The target is an integrase from Methylovulum, possibly only one domain of it, and the binder is an antibody Fv with a heavy and a light chain. Every verdict on binding given here rests on a computed estimate of the interface, and the structures are models too; nothing was measured. Residues are numbered sequentially along each chain as shown.

Target, integrase: MSILADEIRRLAHRYVRKGGKAHRRKQVQKLLLFVAWVETQEPVGHPARLGKRHVIGFWRAHDGLSDKTRYGYWLALCVLWGWLDKPGKPPRPFLRG

Starting design, heavy then light chain: VH: EVQLQQSGAELVRPGASVKLSCTASGFTYTSDVMHWVKQRPEQGLEWIGRIYLKSGDARYAPKFQDKATITADTSSNTAYLQLSSLTSEDTAVYYCTRPVFVNLPLFAYWGQGTTLTVSS VL: DIQMTQTTSSLSASLGDRVTISCRASQDVFGLLNWYQQKPDGTVKLLIYYASNLQSGVPSRFSGSGSGTDYSLTISNLEQEDIATYFCQQFSGSPPTFGGGTKVEIK

In the starting model the antibody sat on a largely helical face of the target. The light chain's first loop did much of the work. Light Asp28 formed a salt bridge with target Arg25 and a backbone hydrogen bond to target Arg9, and light Gln27 also hydrogen-bonded to Arg9. Light Phe30 lay against target Val16, Arg25, Val28 and Leu32, while its backbone hydrogen-bonded to target Gln29. Light Leu32 packed on target Gln29, Leu32 and Leu33, and light Tyr50 and Phe91 also met Leu33. Light Ser92 hydrogen-bonded to Arg9, and light Ser94 rested on target Met1. On the heavy side, the Tyr52 side chain hydrogen-bonded to the backbone of target Glu39, Arg59 packed on Met1, Asn103 on target Thr40, and Leu104 on target Ala36.

The first trial paired two heavy-chain replacements, Asp32Asn in the first loop and Leu104Val in the third. Together, when compared with the parent, they produced tighter predicted binding, a plain gain, and both were carried forward. The contacts did not explain it. Heavy residue 32 had no steady partner on the target before or after, Val104 gave up the packing on target Ala36, and light Tyr50 lost its contact with target Leu33.

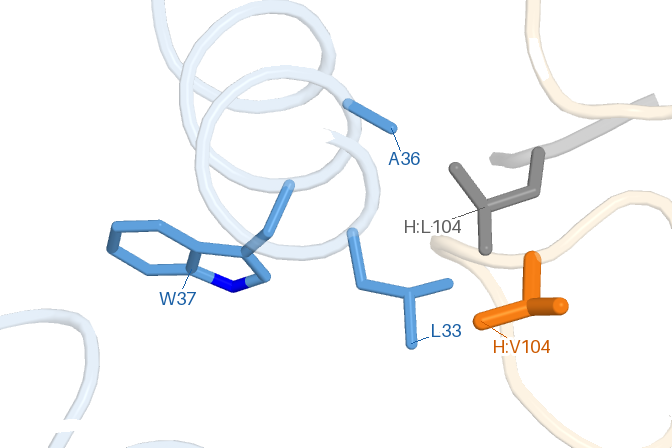
Heavy Leu104Val in close-up, with the old side chain gray, the new one orange, and target Leu33, Ala36 and Trp37 blue. In every panel, a dashed line is a polar contact in that particular model; the discussion ignores those that don't recur across predictions.

The second trial combined heavy Val102Ile, in the third loop, with light Phe30Tyr, in the first. Here was the call: predicted binding was flat, and the parent stayed as it was. Heavy Val102 had only grazed target Thr40, and Ile102 held no steady contact. Light Tyr30 kept the packing on target Val16, Arg25, Val28, Gln29 and Leu32 and the backbone hydrogen bond to Gln29, but lost contact with target Arg9, as did light Gln27 nearby. Tyrosine retains the aromatic ring, which probably explains why so much of the packing survived.

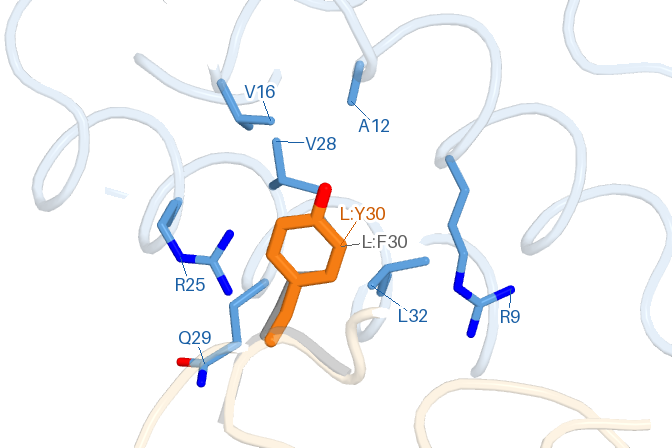
Light Phe30Tyr in close-up, with target Arg9, Val16, Arg25, Val28, Gln29 and Leu32 around it.

The third trial changed two light-chain residues, Asp28Arg in the first loop and Tyr50Pro in the second. What the pair did, basically, was reduce predicted binding by a large margin, so the parent was kept. Light Asp28 had formed the salt bridge with target Arg25, whereas Tyr50 had made only slight contact with target Leu33. The variant's own placement could not be modelled reliably. An arginine at 28 would bring positive charge toward a positive target residue, a likely contributor, although the trial did not separate the two replacements.

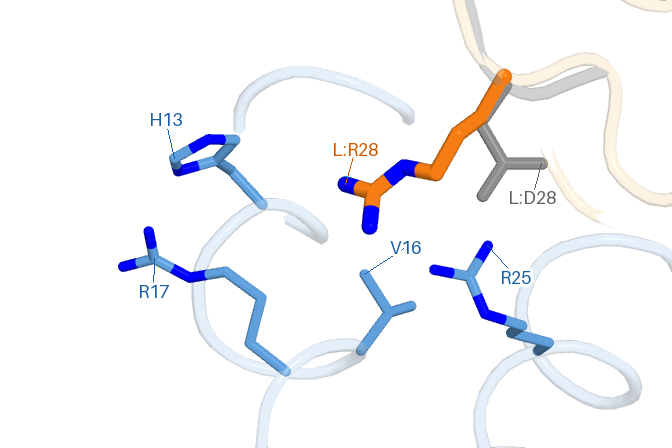
Light Asp28Arg laid onto the earlier design's pose, near target Arg25, Val16, His13 and Arg17.

The fourth trial made neighboring replacements in the light chain's first loop, Gly31Met and Leu32Arg. The predicted affinity of this variant, set against the parent, came out far behind, and neither change was kept. Light Gly31 had only brushed target Gln29, but light Leu32 had packed on target Gln29, Leu32 and Leu33. No trustworthy placement emerged for the variant. Putting a charged arginine where an apolar side chain had met two leucines was probably unfavorable; what methionine contributed is unknown.

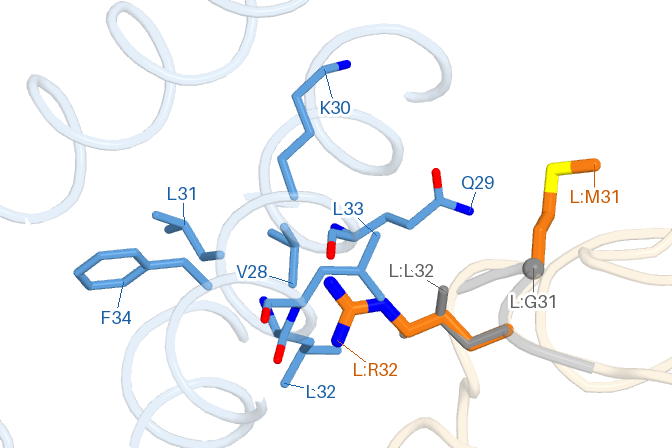
Light Leu32Arg and Gly31Met laid onto the earlier design's pose, beside target Gln29, Leu32 and Leu33.

The fifth trial altered the heavy chain's second loop, with Tyr52Phe and Arg59Lys. With both in place, the binder was predicted to hold the target as before, and the parent went on unchanged. In the parent, heavy Tyr52 packed on target Thr40, and Phe52 did the same. Heavy Arg59 had lightly touched target Glu39, and Lys59 lightly touched target Met1 instead. Both replacements were conservative, one keeping the aromatic ring and the other the positive charge, which may be why so little changed.

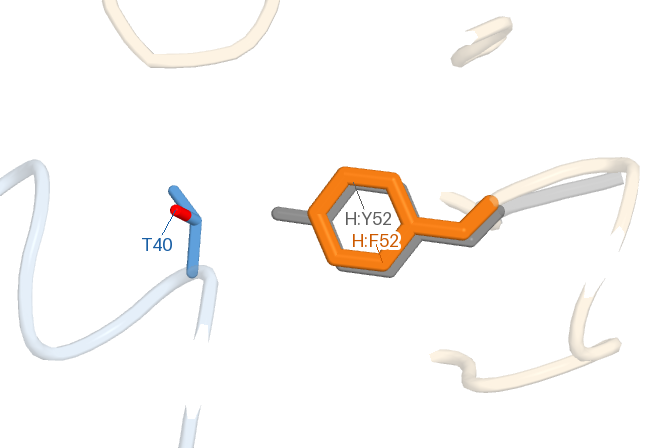
Heavy Tyr52Phe in close-up, with target Thr40.

The sixth trial joined Asp28Ser and Leu32Phe, both in the light chain's first loop. When compared with the parent, they produced far looser predicted binding, and the parent stood. Light Asp28 had supplied the salt bridge to target Arg25, and light Leu32 the packing on target Gln29, Leu32 and Leu33. The model gave no dependable view of what replaced them. Serine carries no charge and could not have kept the salt bridge, a probable part of the loss; the effect of phenylalanine cannot be separated from it.

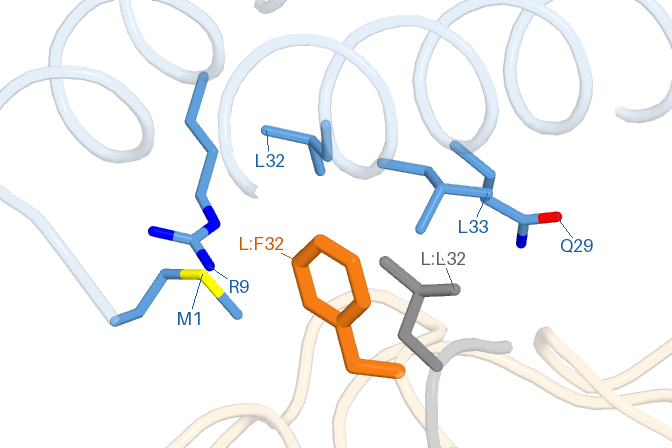
Light Leu32Phe in close-up, with target Gln29, Leu32, Leu33, Met1 and Arg9.

The seventh trial took light Leu32Tyr together with light Ser92Trp, the latter in the third loop. Here was the call: predicted binding was sharply down, and the parent was retained. Light Leu32 had its usual packing on target Gln29, Leu32 and Leu33, while light Ser92 hydrogen-bonded to target Arg9 through both its side chain and its backbone. The new arrangement was not resolved with any confidence. Both incoming side chains were much larger than those they replaced, so crowding is a reasonable inference.

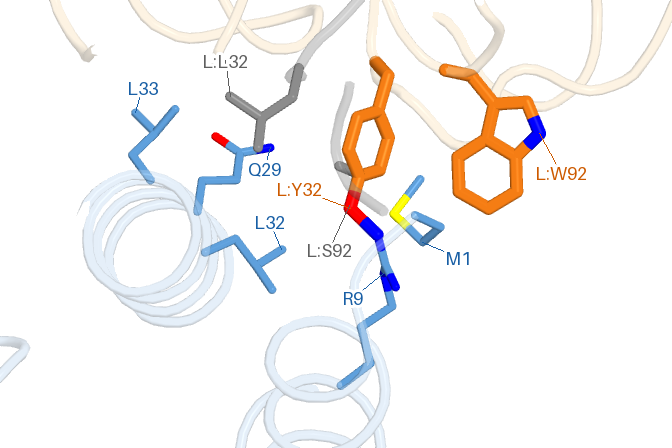
Light Leu32Tyr and Ser92Trp in close-up, with target Arg9, Gln29, Leu32, Leu33 and Met1.

The eighth trial stayed in the light chain's third loop, with Ser92Pro and Ser94Arg. What they did, basically, was weaken predicted binding, a plain loss, and the parent was kept. Light Ser92 had its two hydrogen bonds to target Arg9, and light Ser94 packed on target Ser2. The variant's contacts could not be read with confidence. Proline's side chain has no polar group with which to replace serine's hydrogen bond, a plausible contributor, though Ser94Arg was changed at the same time.

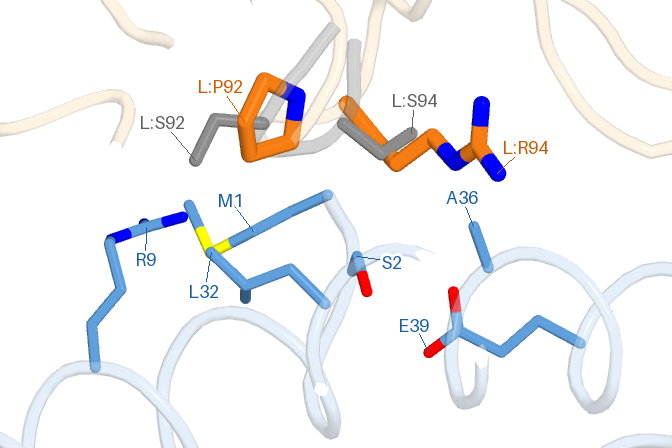
Light Ser92Pro and Ser94Arg in close-up, with target Arg9, Ser2 and Met1.

The ninth trial shortened two light-chain side chains, with Leu32Val and Ser94Gly. The predicted affinity, set against the parent, came out far behind, and neither was adopted. Light Leu32 had covered target Gln29, Leu32 and Leu33, and light Ser94 had packed on target Ser2. Where the new residues settled remained uncertain. Valine is apolar like leucine but smaller, so it may have covered less of the target; glycine, with no side chain, may have added to the loss.

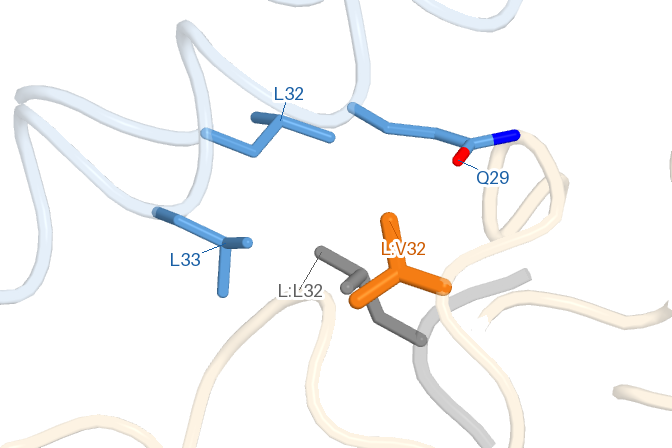
Light Leu32Val in close-up, with target Gln29, Leu32 and Leu33.

The tenth trial brought together light Phe30Leu, in the first loop, and light Gly93Glu, in the third. With both in place, the binder was predicted to hold the target much more loosely, and the parent remained. Light Phe30 had packed on target Arg9, Val16, Arg25, Val28, Gln29 and Leu32, with a backbone hydrogen bond to Gln29. Light Gly93 had made only slight contact with target Ala5 and Arg9. The variant's interface was not modelled dependably. Leucine lacks the aromatic ring that had touched so many residues, a likely cost, but the share due to glutamate is unknown.

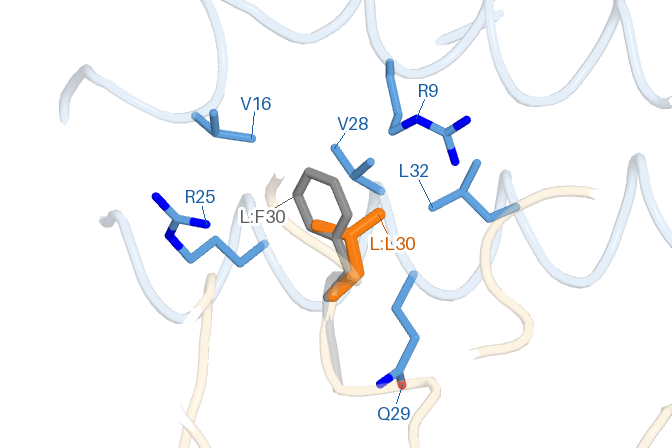
Light Phe30Leu laid onto the earlier design's pose, among target Arg9, Val16, Arg25, Val28, Gln29 and Leu32.

The eleventh trial changed adjacent residues in the light chain's third loop, Ser94Asp and Pro95Trp. When compared with the parent, they produced far looser predicted binding, and the parent was left alone. Light Ser94 had packed on target Ser2, and light Pro95 had just reached target Met1. No reliable contacts were available for the replacements. Tryptophan is far bulkier than proline and may have been hard to accommodate, but the contacts do not settle which change mattered more.

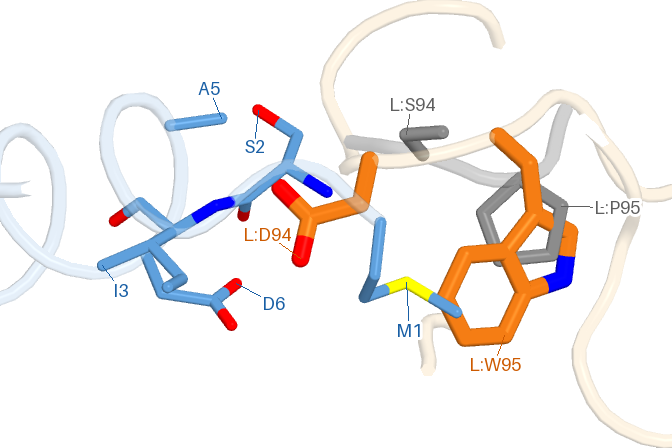
Light Ser94Asp and Pro95Trp laid onto the earlier design's pose, near target Met1, Ser2, Ile3, Ala5 and Asp6.

The twelfth trial put isoleucine in both chains, as heavy Tyr52Ile and light Leu32Ile. Here was the call: predicted binding was up, and by a large margin, so both replacements were carried forward. Heavy Ile52 kept the packing on target Thr40 and added target Glu42. Light Ile32 kept all three of leucine's partners, target Gln29, Leu32 and Leu33, as might be expected of an apolar side chain of the same size. The binder also shifted on the target: light Asp28 gained a backbone hydrogen bond to target Arg9 and light Tyr50 packed on Leu33, while light Ser92 lost its backbone hydrogen bond to Arg9. These modest exchanges do not fully account for so large a gain.

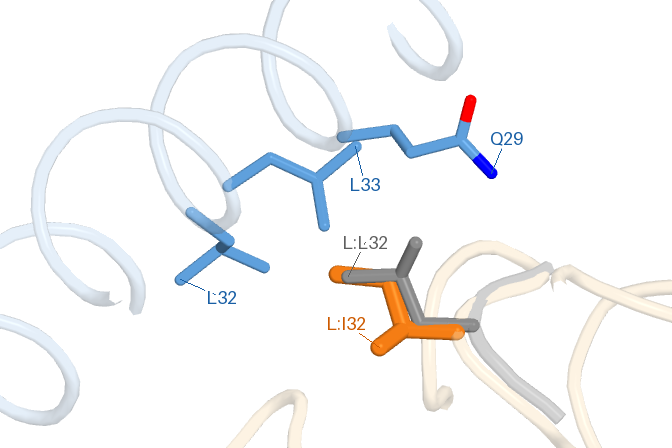
Light Leu32Ile in close-up, with target Gln29, Leu32 and Leu33.

The thirteenth trial returned to the heavy chain's third loop, with Val102Pro and Val104Leu, the second restoring the starting residue. What the pair did, basically, was strengthen predicted binding greatly, and both were carried forward. Pro102 merely grazed target His62, where Val102 had made a backbone hydrogen bond. Leu104 packed on target Ala36 and Trp37, giving up valine's contact with Thr40. The gains lay elsewhere in the heavy chain: the Arg59 side chain hydrogen-bonded to the backbone of target Met1, Phe101 packed on His62, and Pro105 on target Leu33. Light Ile32 and Phe91 let go of Leu33. The improvement may owe more to these neighbors than to the replaced side chains themselves.

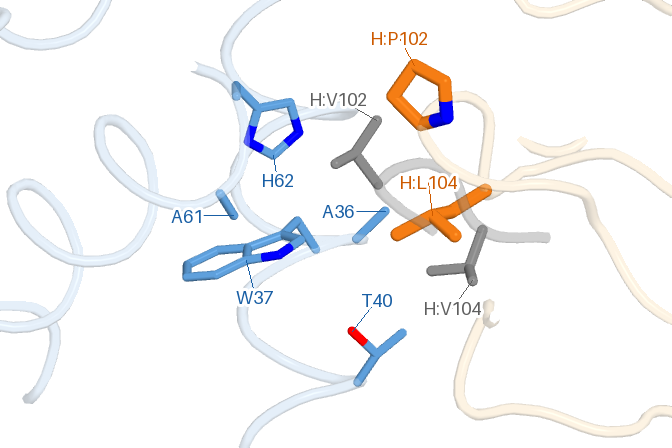
Heavy Val104Leu and Val102Pro in close-up, with target Ala36, Trp37, Thr40, Ala61 and His62.

The fourteenth trial tested light Phe30Trp with light Ser94Gly. The predicted affinity, set against the parent, came out behind, a plain loss, and the parent was kept. Light Trp30 still packed on target Val16, Arg25, Val28 and Leu32 and kept its backbone hydrogen bond to Gln29, but no longer packed on Arg9 or Gln29. Light Ser94 had packed on target Met1 and made a backbone hydrogen bond to target Asp6; Gly94 only skimmed Met1 and Ser2. Light Ile32 and Phe91 regained Leu33, but heavy Asn32 and Arg59 lost side-chain hydrogen bonds to the backbones of Thr40 and Met1, and heavy Pro105 lost Leu33. Tryptophan's extra size may have disturbed the fit, though glycine could equally have contributed.

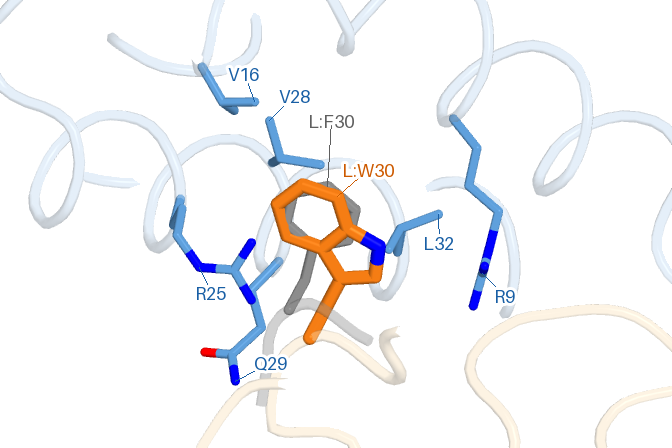
Light Phe30Trp in close-up, with target Arg9, Val16, Arg25, Val28, Gln29 and Leu32.

The fifteenth trial combined heavy Arg59Leu, in the second loop, with light Asp28Gln, in the first. With both in place, the binder was predicted to hold the target far more loosely, and neither was adopted. Heavy Arg59 had packed on target Met1 and hydrogen-bonded to its backbone; light Asp28 had its salt bridge to target Arg25 and backbone hydrogen bond to Arg9. The model placed the variant differently on the target, and neither new residue held a steady contact. Leucine and glutamine are both uncharged, so the salt bridge could not have survived, a likely part of the loss.

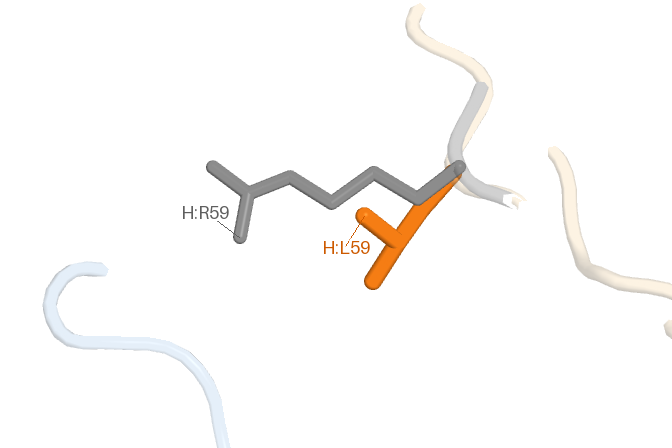
Heavy Arg59Leu, with the old binder laid onto the new pose; no target residue is close enough to be drawn.

The best design was therefore the product of the thirteenth trial, predicted to bind far better than the start. It differed by heavy Asp32Asn, Tyr52Ile and Val102Pro and by light Leu32Ile.

Final design, heavy then light chain: VH: EVQLQQSGAELVRPGASVKLSCTASGFTYTSNVMHWVKQRPEQGLEWIGRIILKSGDARYAPKFQDKATITADTSSNTAYLQLSSLTSEDTAVYYCTRPVFPNLPLFAYWGQGTTLTVSS VL: DIQMTQTTSSLSASLGDRVTISCRASQDVFGILNWYQQKPDGTVKLLIYYASNLQSGVPSRFSGSGSGTDYSLTISNLEQEDIATYFCQQFSGSPPTFGGGTKVEIK

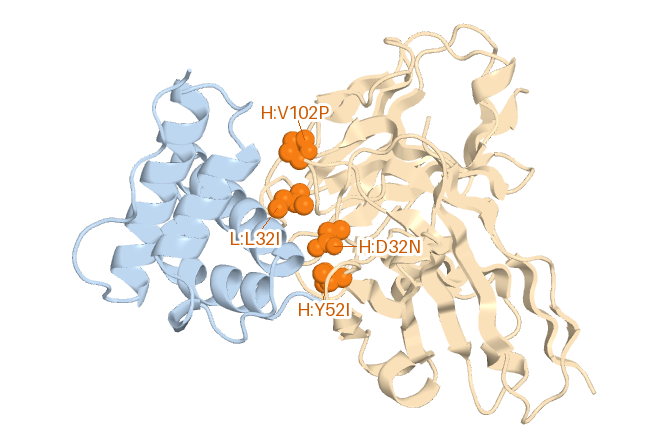
The whole final complex, with the target pale blue, the binder pale orange, and the side chains that differ from the start shown as orange spheres.

What the predictions favor for this target is a light-chain first loop that matches charge with charge and apolar surface with apolar surface. Light 28 should stay aspartate, facing target Arg25; arginine, serine and glutamine all appeared in losing pairs. Light 30 should be phenylalanine, with tyrosine a near equal, while leucine and tryptophan came with losses. Light 32 needs a leucine-sized apolar side chain, and isoleucine came with a gain; valine, phenylalanine, tyrosine and arginine all accompanied large losses. Serine is the safest choice at light 92 and 94, near target Arg9 and Met1, since no replacement there came without a loss.

The heavy chain is more tolerant. Position 52 accepted phenylalanine, and isoleucine there came with a gain. Position 59 favors a positive side chain near target Met1, since lysine was neutral and leucine shared in a large loss. Proline at 102 accompanied a gain, whereas isoleucine was neutral. At 104, both valine and leucine featured in improvements, so an apolar residue is favored but the choice between them stays open. Because every trial paired two replacements, these lessons remain provisional until each change is tested alone.